# Teaching a nanobody to hold a helix-turn-helix protein

The target is a helix-turn-helix domain-containing protein from Bacteroidota, and the sequence used here may be only one domain of it. Domains of this family are best known for binding DNA.

Target sequence: MNVELITRDDLEKFKKELFEEIRKHHPHPRRQEHEPRAWLKSFEVRKLLGISAGTLQNLRVNGTLPFKKIGGLMYYKYEDIQKLMEGGDDGE

The binder is a nanobody of 120 residues, numbered sequentially along the chain, as is the target.

Starting nanobody: EVQLVESGGGLVQAGGSLRLSCAASGFTLSKGYTTWYRQAPGKEREWVAAIISRRITLYADSVKGRFTISRDNSKNTVYLQMNSLKPEDTAVYYCNVLRLYPGGTYDQYWGQGTQVTVSS

This is the structural model for those sequences.
């Protein structure tokens, strides 16, 4: 099993930088008592959805789930996962 | 408040078919992520199939081509059609619903399970 590990320090730096960019372009909302989870790592998405690494890779490759590659790791917006579920209406 | 009721399990001969149902109340299934899991005695719970939307269905390799997950929004029910059943499919099958909220929190709901037994 080949697993890339992010240290706690790496995650804190990324989180700080991401939150600074978000605050800069989006005024802080009045609901500040909830810590936002804007981005999930592959491990977190797999745990949330109960899927295998191969299944998650297929979702990336076929374009179903948007992702962003940062430092060799894949990140997914929580909002994009919500959209998959909420946009699950019957198509045509 | 949210309740999931599985049904459709039973005893069937190898090669046969069953259709499991997961009927939900208190939540609209088209707005959530519904998953079927199964657990055989002495084994860990195994992910089987999931439906994100009508067009996005996911399957474990062990059931691809034999099982089909679908959803009937008018009945607020998710189905698992199981064809070409094998003794290895014997397990209690559970319905799980994941409901995501803004801000990164979520709820998970489980049904009681329905027994599927496949005899040779």
């Amino acid at each position: 099993m080949n697993v890339e590990l992010i240290t706690r320090d790496d995650l804190e730096k990324f989180k700080k930088e991401l939150f600074e960019e978000i605050r800069k372009h989006h005024p802080h909302p009045r609901r500040q008592e909830h810590e936002p989870r804007a981005w999930l790592k592959s491990f977190e998405v797999r745990k949330l959805l109960g899927i295998s690494a191969g299944t998650l890779q297929n979702l990336r490759v076929n374009g179903t789930l948007p992702f962003k590659k940062i430092g060799g790791l894949m990140y997914y917006k929580y909002e994009d996962i919500q959209k998959l579920m909420e946009g699950g209406d019957d198509g045509e | 408040e949210v309740q999931l009721v599985e049904s459709g399990g039973g005893l069937v001969q190898a090669g046969g078919s069953l259709r499991l149902s997961c009927a939900a109340s208190g939540f609209t299934l088209s707005k959530g992520y519904t998953t079927w899991y199964r657990q055989a005695p002495g084994k860990e719970r195994e992910w089987v199939a999931a439906i994100i939307s009508r067009r996005i269905t996911l399957y474990a390799d062990s059931v691809k081509g034999r099982f089909t997950i679908s959803r009937d929004n008018s009945k607020n029910t998710v189905y698992l059609q199981m064809n070409s059943l094998k003794p290895e499919d014997t397990a209690v099958y559970y319905c799980n619903v994941l409901r995501l909220y803004p801000g990164g929190t979520y709820d998970q709901y489980w049904g009681q399970g329905t027994q599927v037994t496949v005899s040779s």

Every structure here is a computer prediction, and every statement about binding is inferred from such predictions; nothing was measured in a lab.

The site is mostly greasy. Target residues L48 and L49 form one part of it, and Y78, I81, Q82, L84 and M85 line a helix beside them. Around the edges lie T55, the loop residues G50, I51 and T64, and a tail containing G88 and D90. The nanobody covers this surface with all three of its variable loops (CDR1, CDR2 and CDR3) and with W47 from its framework. In CDR3, L100 sits among L48, Y78, I81, Q82 and M85. In CDR1, the Y33 side chain hydrogen-bonds to the backbone of L49.

Each mutant below was built on the working design, meaning the best design so far, and replaced it only if its predicted binding was stronger.

## 1. S30D + L100Y + Y106M

This mutant changed two loops. In CDR1, S30 only grazed the target's M85. In CDR3, L100 was buried against L48, Y78, I81, Q82 and M85, while Y106 lay against L48. The mutations put a negative charge at 30, a larger ring with a polar hydroxyl at 100, and a flexible, greasy chain at 106.

Predicted binding was much weaker, and the working design stayed as it was. The model could not place the mutant reliably, so there are no new contacts to read. One plausible factor is that tyrosine was too bulky or too polar for the space leucine had filled, but three mutations arrived together and the blame can't be divided.

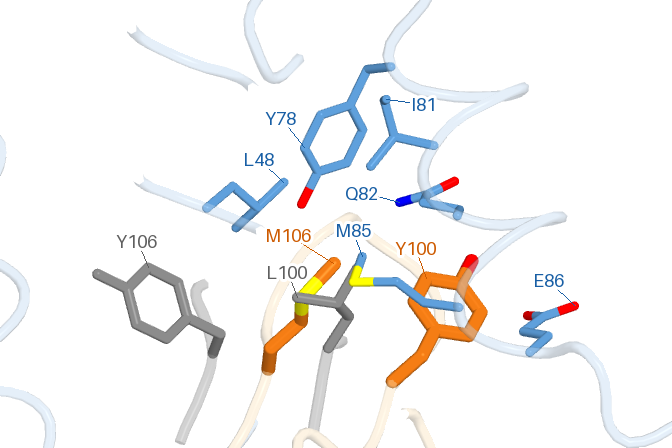
Close-up of L100Y and Y106M near target residues L48, Y78, I81, Q82, M85 and E86, with the old side chains in gray, the new ones in orange and the target in blue. Here and below, any dashes link polar atoms that lie close in one sampled model; the text follows the consensus of the predictions, so the two can differ.

## 2. T35I + L100Y

Here L100Y came with a different partner. T35, in CDR1, made only slight contact with the target's L49, and isoleucine replaced its hydroxyl with more greasy bulk. L100 began in the same five-residue pocket as before.

This mutant was also predicted to impair binding severely, again without a dependable placement, and it was set aside. Tyrosine at 100 had now been part of two large losses with different companions. That fits a poor match between its size or polarity and the pocket, though neither mutant tested it alone.

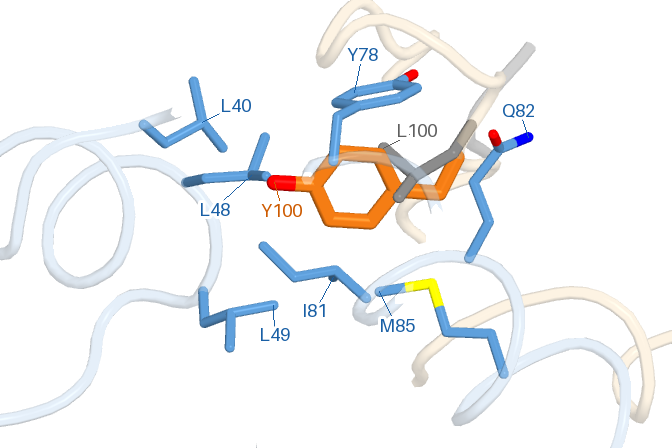
Close-up of L100Y laid onto the earlier design's pose, near target residues L40, L48, L49, Y78, I81, Q82 and M85.

## 3. L100I + Y101S

L100I kept the side chain greasy and the same size, but moved its branch closer to the backbone. Next door, Y101 held the target's Y78 through a hydrogen bond from its own backbone, not from its ring. Y101S therefore removed a large aromatic side chain while leaving in place the backbone that made the bond.

Predicted binding was weaker, and the working design did not change. No trustworthy pose emerged, so the fate of the Y78 bond is unknown. The altered shape at 100 or the lost bulk at 101 could each have contributed.

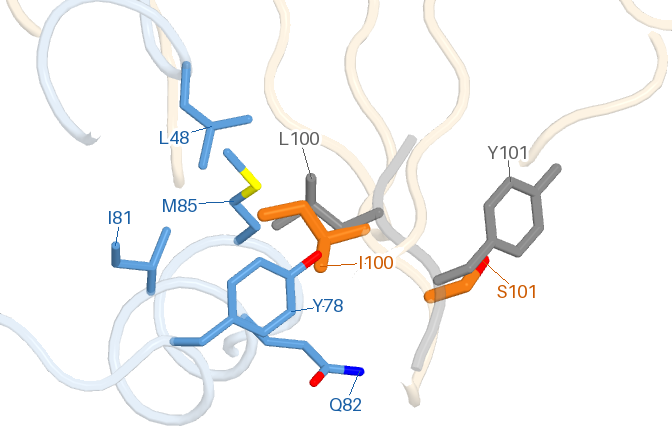
Close-up of L100I and Y101S near target residues L48, Y78, I81, Q82 and M85.

## 4. R54Y + L100P

In CDR2, R54 lay against the target's D90 and formed a salt bridge with it. R54Y exchanged that positive charge for a neutral aromatic ring. L100P put a rigid, compact proline into the central CDR3 position.

The prediction was much weaker binding, with no reliable placement, and neither mutation was kept. Proline restricts the backbone and offers less greasy reach than leucine, which may have disturbed CDR3. Losing the charge pair with D90 could have added to the damage.

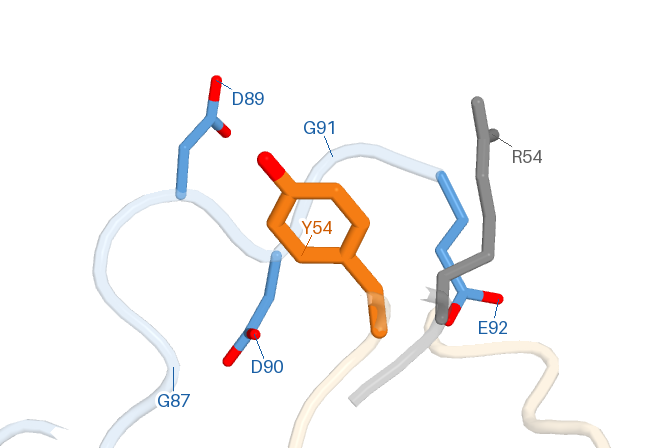
Close-up of R54Y near target residues G87, D89, D90, G91 and E92.

## 5. S30R + L100V + G103R

S30 still only brushed M85, and G103, in CDR3, made light contact with the target's E35, P36 and R37. Two of these mutations introduced positive charges, at 30 and 103. The third, L100V, shortened the central greasy side chain.

This mutant was predicted to impair binding, though it did receive a readable pose, and the working design stood. V100 still lay against Y78, Q82 and M85 but no longer reached L48 or I81. The two arginines made only glancing contacts, and the Y101 backbone bond to Y78 disappeared, although P102 now leaned on Q82. The shorter side chain at 100 probably filled its pocket less well.

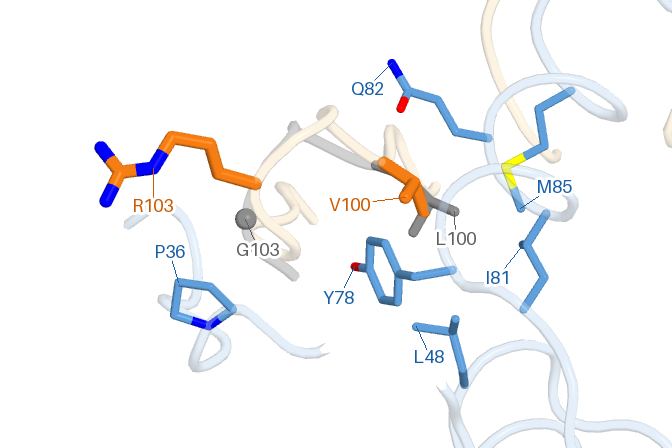
Close-up of L100V and G103R near target residues P36, L48, Y78, I81, Q82 and M85.

## 6. L58F + Y101S

L58, in CDR2, rested on the target's T55. L58F offered a larger, aromatic surface there. Y101S returned with this new partner, again removing a ring next to a backbone that bonded to Y78.

Predicted binding was weaker, and neither mutation was carried forward. F58 did spread over I51, T55 and L59, S101 kept the backbone bond to Y78, and the backbone of L100 gained one to Q82. Against those gains, W47 lost its contact with I51 and I56 lost T64. The bulkier ring may have crowded its neighbors, so that new contacts came at the cost of old ones.

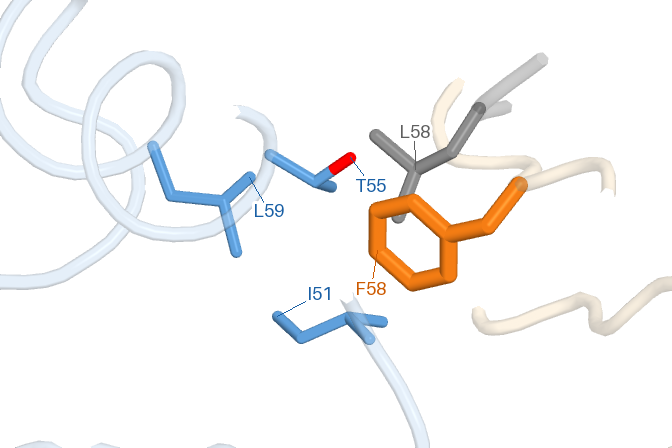
Close-up of L58F near target residues I51, T55 and L59.

## 7. R55G + G104P + T105I

R55, in CDR2, had no lasting contact with the target. In CDR3, G104 lightly touched R37 and Y78, and T105 held Y78 through a backbone hydrogen bond. The mutations removed a charged side chain at 55, stiffened the loop at 104 and added greasy bulk at 105.

Predicted binding was weaker, so the working design was retained. The nanobody shifted on the target: P104 now lay against Y78, but I105 merely touched that residue and its backbone bond was gone. The S53 side chain gained hydrogen bonds to the backbones of M85 and E86, while its packing on G88 and I56's packing on T64 were lost. The contacts were traded more than simply reduced, and they don't show which mutation mattered.

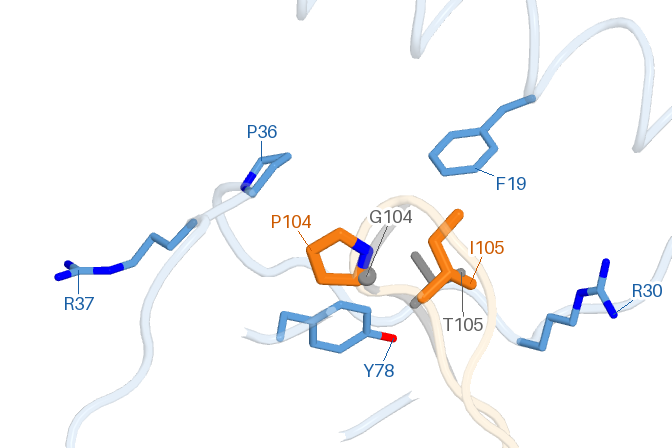
Close-up of T105I and G104P near target residues F19, R30, P36, R37 and Y78, with the old binder laid onto the new pose.

## 8. L100S + Y106V

Both mutations shrank a CDR3 side chain. L100S replaced the greasy residue in the central pocket with a small polar one, and Y106V replaced the ring resting on L48 with a compact greasy group.

This mutant was predicted to impair binding and was dropped. S100 kept only Q82 from the original pocket and formed a hydrogen bond with E86. V106 moved from L48 to Y78, L98 picked up M85, and the Y101 backbone bond to Y78 vanished as the pose shifted. A small polar side chain was probably a poor replacement for leucine's greasy contact, even with its new hydrogen bond.

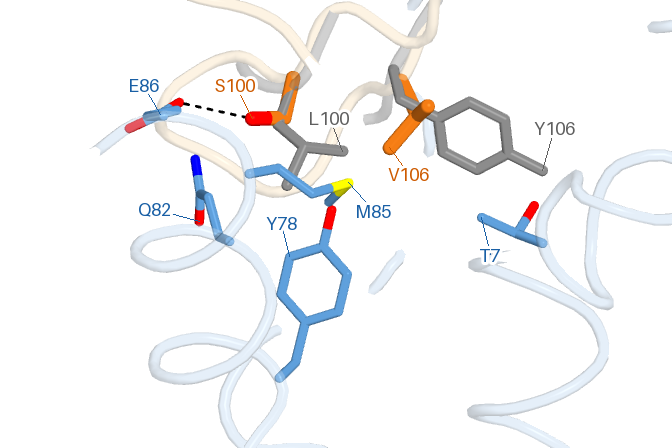
Close-up of L100S and Y106V near target residues T7, Y78, Q82, M85 and E86, with the old binder laid onto the new pose.

## 9. L98I + G103D

L98, in CDR3, lay against the target's L48. L98I kept it greasy but changed its shape. G103D placed a negative charge where glycine had lightly touched E35, P36 and R37.

Predicted binding was much weaker, no dependable pose was found, and the working design was unchanged. The new aspartate sat in a region that includes the negative E35, so repulsion is one possible reason. R37 is also nearby, however, and L98I may have contributed too.

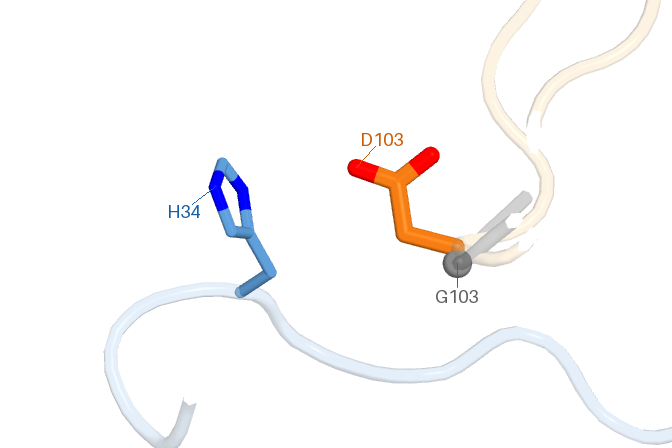
Close-up of G103D near target residue H34, laid onto the earlier design's pose.

## 10. T35Y + S53Y + L58N

This mutant enlarged two positions and made a third polar. T35 only skimmed L49, S53 packed against G88, and L58 rested on T55. Tyrosines went in at 35 and 53, and asparagine took the place of the greasy L58.

The predicted loss was large, with no reliable placement, and nothing was kept. Two bulky rings may have been hard to fit, while asparagine gave up greasy contact at 58. The mutant can't separate these effects.

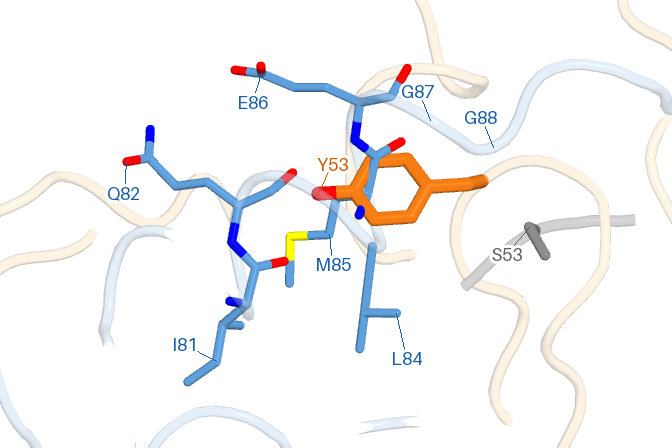
Close-up of S53Y near target residues I81, Q82, L84, M85, E86, G87 and G88, laid onto the earlier design's pose.

## 11. L100M + Y106W

L100M kept the central side chain greasy but made it longer, unbranched and more flexible. Y106W replaced one aromatic ring with a larger one at the position resting on L48.

Predicted binding was stronger, and this mutant became the working design. M100 kept all five of leucine's contacts, and its backbone gained a hydrogen bond to Q82. W106 held on to L48 and added R37 and Y78. The likely reason is greater greasy and aromatic coverage, although the mutations were not tested separately.

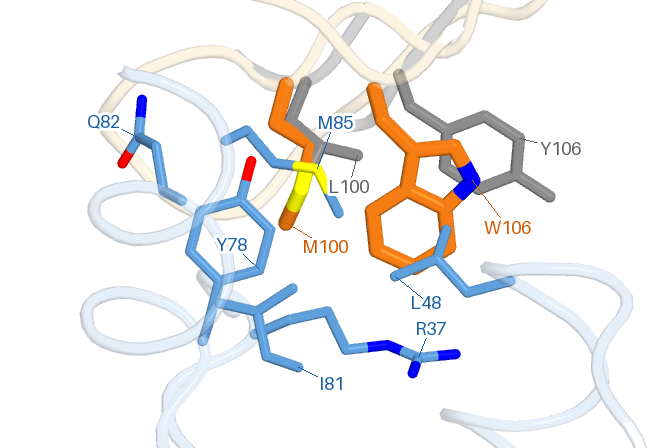
Close-up of L100M and Y106W near target residues R37, L48, Y78, I81, Q82 and M85.

## 12. G32D + Y33A + L58R

The new working design carried M100 and W106. In its CDR1, G32 lightly touched M85, while Y33 packed on L49 and M85 and used its side chain to hydrogen-bond to the backbone of L49. L58 still rested on T55. The mutations added a negative charge at 32, cut Y33 back to a methyl group and put a positive charge at 58.

Binding was predicted to be much weaker, without a trustworthy pose, and the working design stayed. Alanine can't supply tyrosine's ring or its side-chain hydrogen bond, which may explain part of the loss. The two new charges could also have hurt.

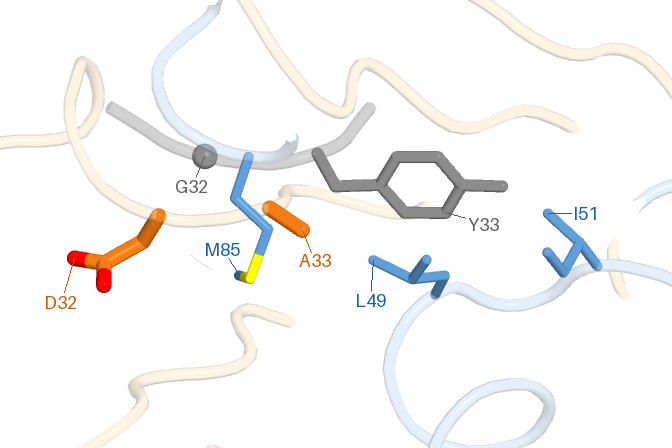
Close-up of Y33A and G32D near target residues L49, I51 and M85.

## 13. I52F + G104P

I52, in CDR2, packed on L84 and M85, and I52F exchanged it for a larger aromatic side chain. G104, in CDR3, lightly touched P36, R37 and Y78, and G104P made that point of the loop more rigid.

Predicted binding was essentially unchanged, so the working design was left alone. F52 kept both earlier contacts and added L49. P104 settled against A38, L98 gained M85, and the backbone of G103 bonded to Y78. W106, however, lost R37. The contacts look mostly favorable and don't explain why the result was level.

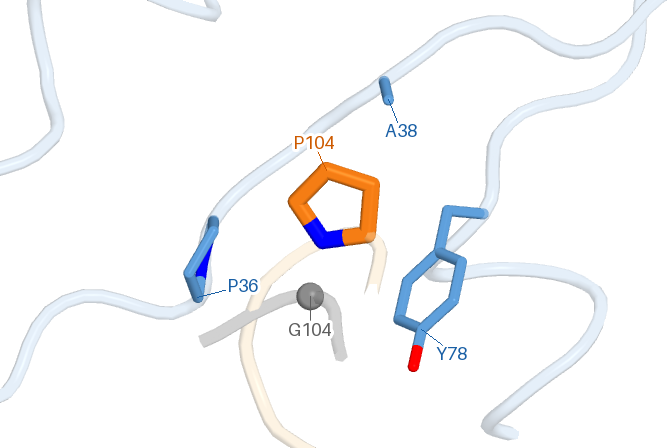
Close-up of G104P near target residues P36, A38 and Y78, with the old binder laid onto the new pose.

## 14. I52F + R54L

I52F was tried again, now with a different CDR2 partner. In the working design, R54 packed on E92 and formed a salt bridge with it. R54L removed that charge and put a greasy side chain in its place.

Predicted binding was stronger, and both mutations were carried forward. F52 again covered L49, L84 and M85, and L98 gained M85. L54 had no steady contact, so the salt bridge was lost without a direct replacement. The broader aromatic contact may have made up for it, but the level result with G104P means I52F can't be given sole credit.

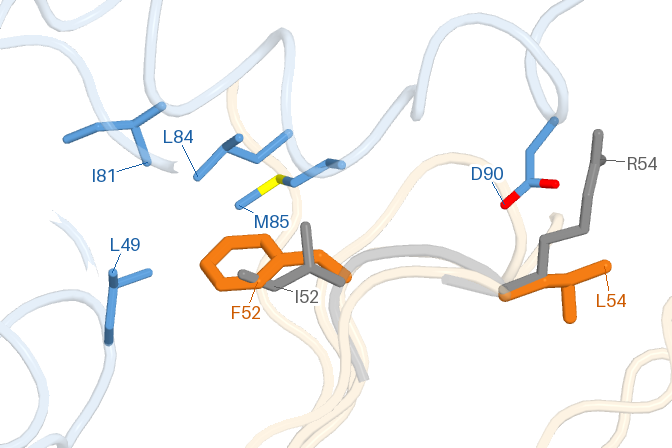
Close-up of I52F and R54L near target residues L49, I81, L84, M85 and D90, with the old binder laid onto the new pose.

## 15. Y33N + L54S

The working design now also carried F52 and L54. Y33 still packed on L49 and M85 and hydrogen-bonded through its side chain to the backbone of L49. Y33N kept some polarity but removed the ring. L54S made a position with no steady contact smaller and more polar.

The mutant was predicted to impair binding badly, no reliable pose was found, and the working design held. Asparagine can form hydrogen bonds but lacks tyrosine's aromatic surface, which probably mattered here. L54S remains a possible contributor.

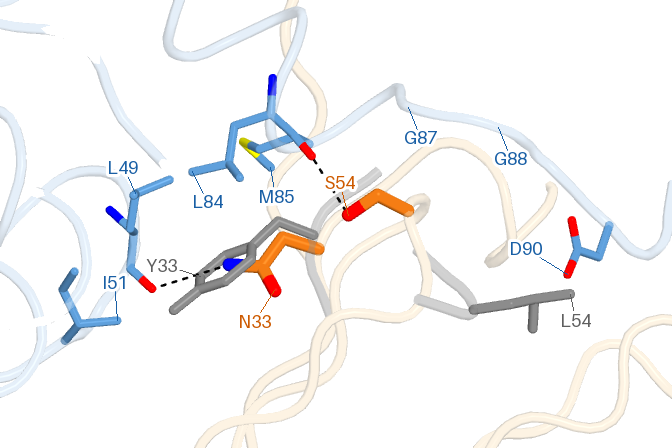
Close-up of Y33N and L54S near target residues L49, I51, L84, M85, G87, G88 and D90.

## 16. F52Y + S53L

F52 lay across L49, L84 and M85, and F52Y added a single hydroxyl to its ring. Beside it, S53 lightly touched L84 and G87, and S53L made that side chain larger and greasy.

Predicted binding was much weaker, and the model offered no dependable placement, so both mutations were discarded. A polar hydroxyl may have suited this greasy patch poorly, or leucine may have been too large at 53. The result doesn't distinguish between them.

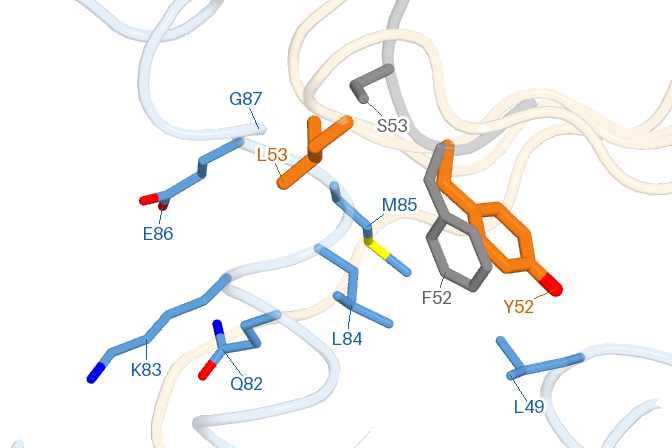
Close-up of F52Y and S53L near target residues L49, Q82, K83, L84, M85, E86 and G87, laid onto the earlier design's pose.

## 17. L58T + Y101I

In the working design, L58 packed on T55 and L59, and Y101 kept its backbone hydrogen bond to Y78. L58T made position 58 smaller and more polar. Y101I replaced an aromatic side chain with a branched greasy one.

The prediction was much weaker binding with no reliable pose, and the working design was unchanged. Threonine offers less greasy surface than leucine against L59, a likely part of the problem. The contribution of Y101I is unclear.

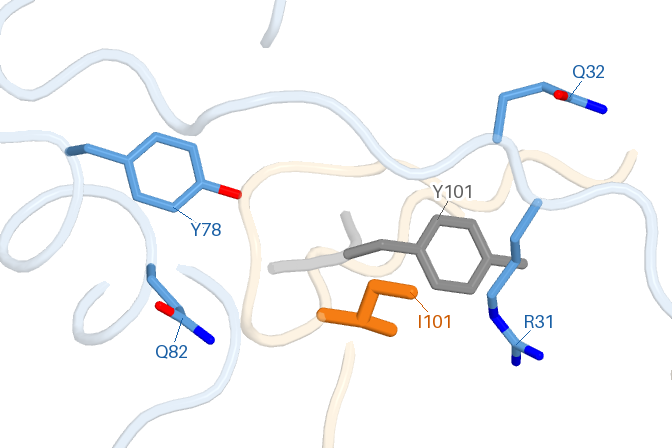
Close-up of Y101I near target residues R31, Q32, Y78 and Q82.

## 18. F52M + W106Y

F52 covered L49, L84 and M85, while W106 packed on L48 and Y78. F52M replaced a ring with a flexible greasy chain, and W106Y restored the smaller aromatic residue found in the starting nanobody.

Predicted binding was weaker, and neither mutation was adopted. M52 kept L49 and L84 but lost M85. Y106 kept L48, lost Y78 and turned to H34, and L98 also lost M85. Less aromatic surface at both positions is the simplest explanation.

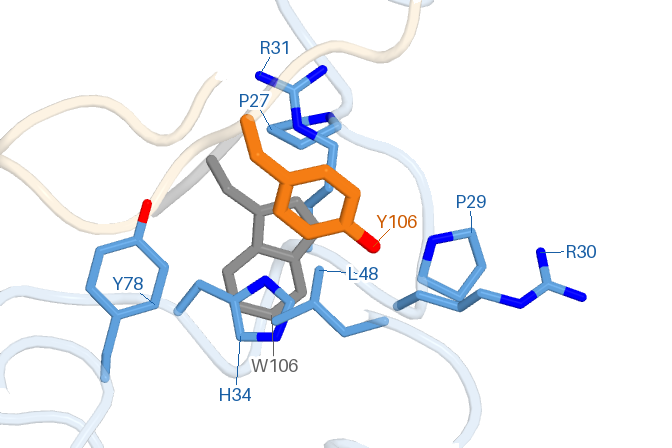
Close-up of W106Y near target residues P27, P29, R30, R31, H34, L48 and Y78.

## 19. S30R + I56L + G104P

Two of these mutations had appeared before with other partners. S30 only touched M85, I56 packed on T64, and G104 made light contact with Y78. The mutations brought a positive charge to 30, a differently shaped greasy side chain to 56 and a rigid proline to 104.

Predicted binding was stronger, and all three mutations entered the working design. L56 kept T64 and added L84, P104 packed on A38, and the backbone of G103 bonded to Y78. R30 made only light contacts, with M85, G87, G88 and E92. The pose shifted, and F52 lost M85. Extra greasy contact from L56 and P104 is a reasonable explanation, and R30's charge may have helped near E92, but the shares are unknown.

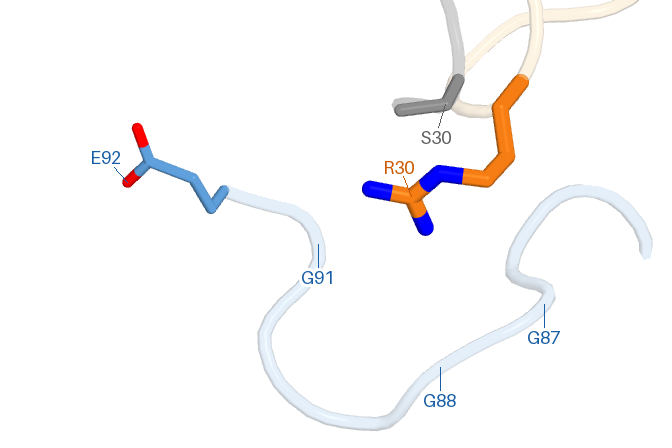
Close-up of S30R near target residues G87, G88, G91 and E92.

## The final design

The last mutant was the best overall, with much stronger predicted binding than the starting nanobody. It carries S30R, I52F, R54L, I56L, L100M, G104P and Y106W.

Final nanobody: EVQLVESGGGLVQAGGSLRLSCAASGFTLRKGYTTWYRQAPGKEREWVAAIFSLRLTLYADSVKGRFTISRDNSKNTVYLQMNSLKPEDTAVYYCNVLRMYPGPTWDQYWGQGTQVTVSS

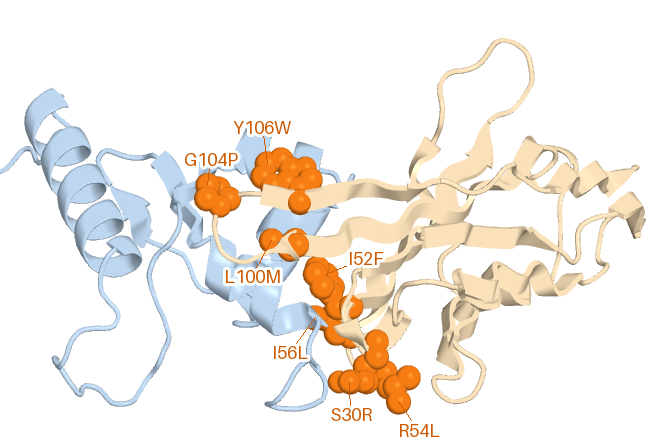
The whole final complex, with the target in pale blue, the binder in pale orange and the side chains that differ from the start shown as orange spheres.

## What this target wants from a binder

The predictions favor a broad, greasy, partly aromatic surface, held in register by hydrogen bonds to the target. CDR3 carries much of it. Position 100 faces Y78, I81, Q82 and M85 and seems to want a long, flexible, greasy side chain: methionine was in a winning mutant, while tyrosine, isoleucine, proline, valine and serine were all in losing ones. Position 106 favors tryptophan against L48 and Y78, with tyrosine, methionine and valine appearing in weaker mutants. Nearby, the backbones of Y101, G103 and T105 bond to Y78, so this stretch needs the right loop shape as well as the right side chains.

In CDR1, the predictions favor keeping Y33, which supplies both a ring and a side-chain hydrogen bond to the backbone of L49. In CDR2, phenylalanine at 52 suits L49 and L84, while leucine at 56 reaches T64 and L84. Leucine at 58 looks worth keeping, since phenylalanine, asparagine, arginine and threonine all came with losses.

The things to avoid are small or polar replacements in the greasy center and added bulk at 35 or 53. Negative charges at 30, 32 and 103 also appeared only in losing mutants. A salt bridge from position 54 was not essential, as the final design does without it. Proline at 104 and arginine at 30 depended on their company, each appearing in both weaker and stronger mutants. Because every mutant combined mutations, these are preferences to test one at a time, not settled rules.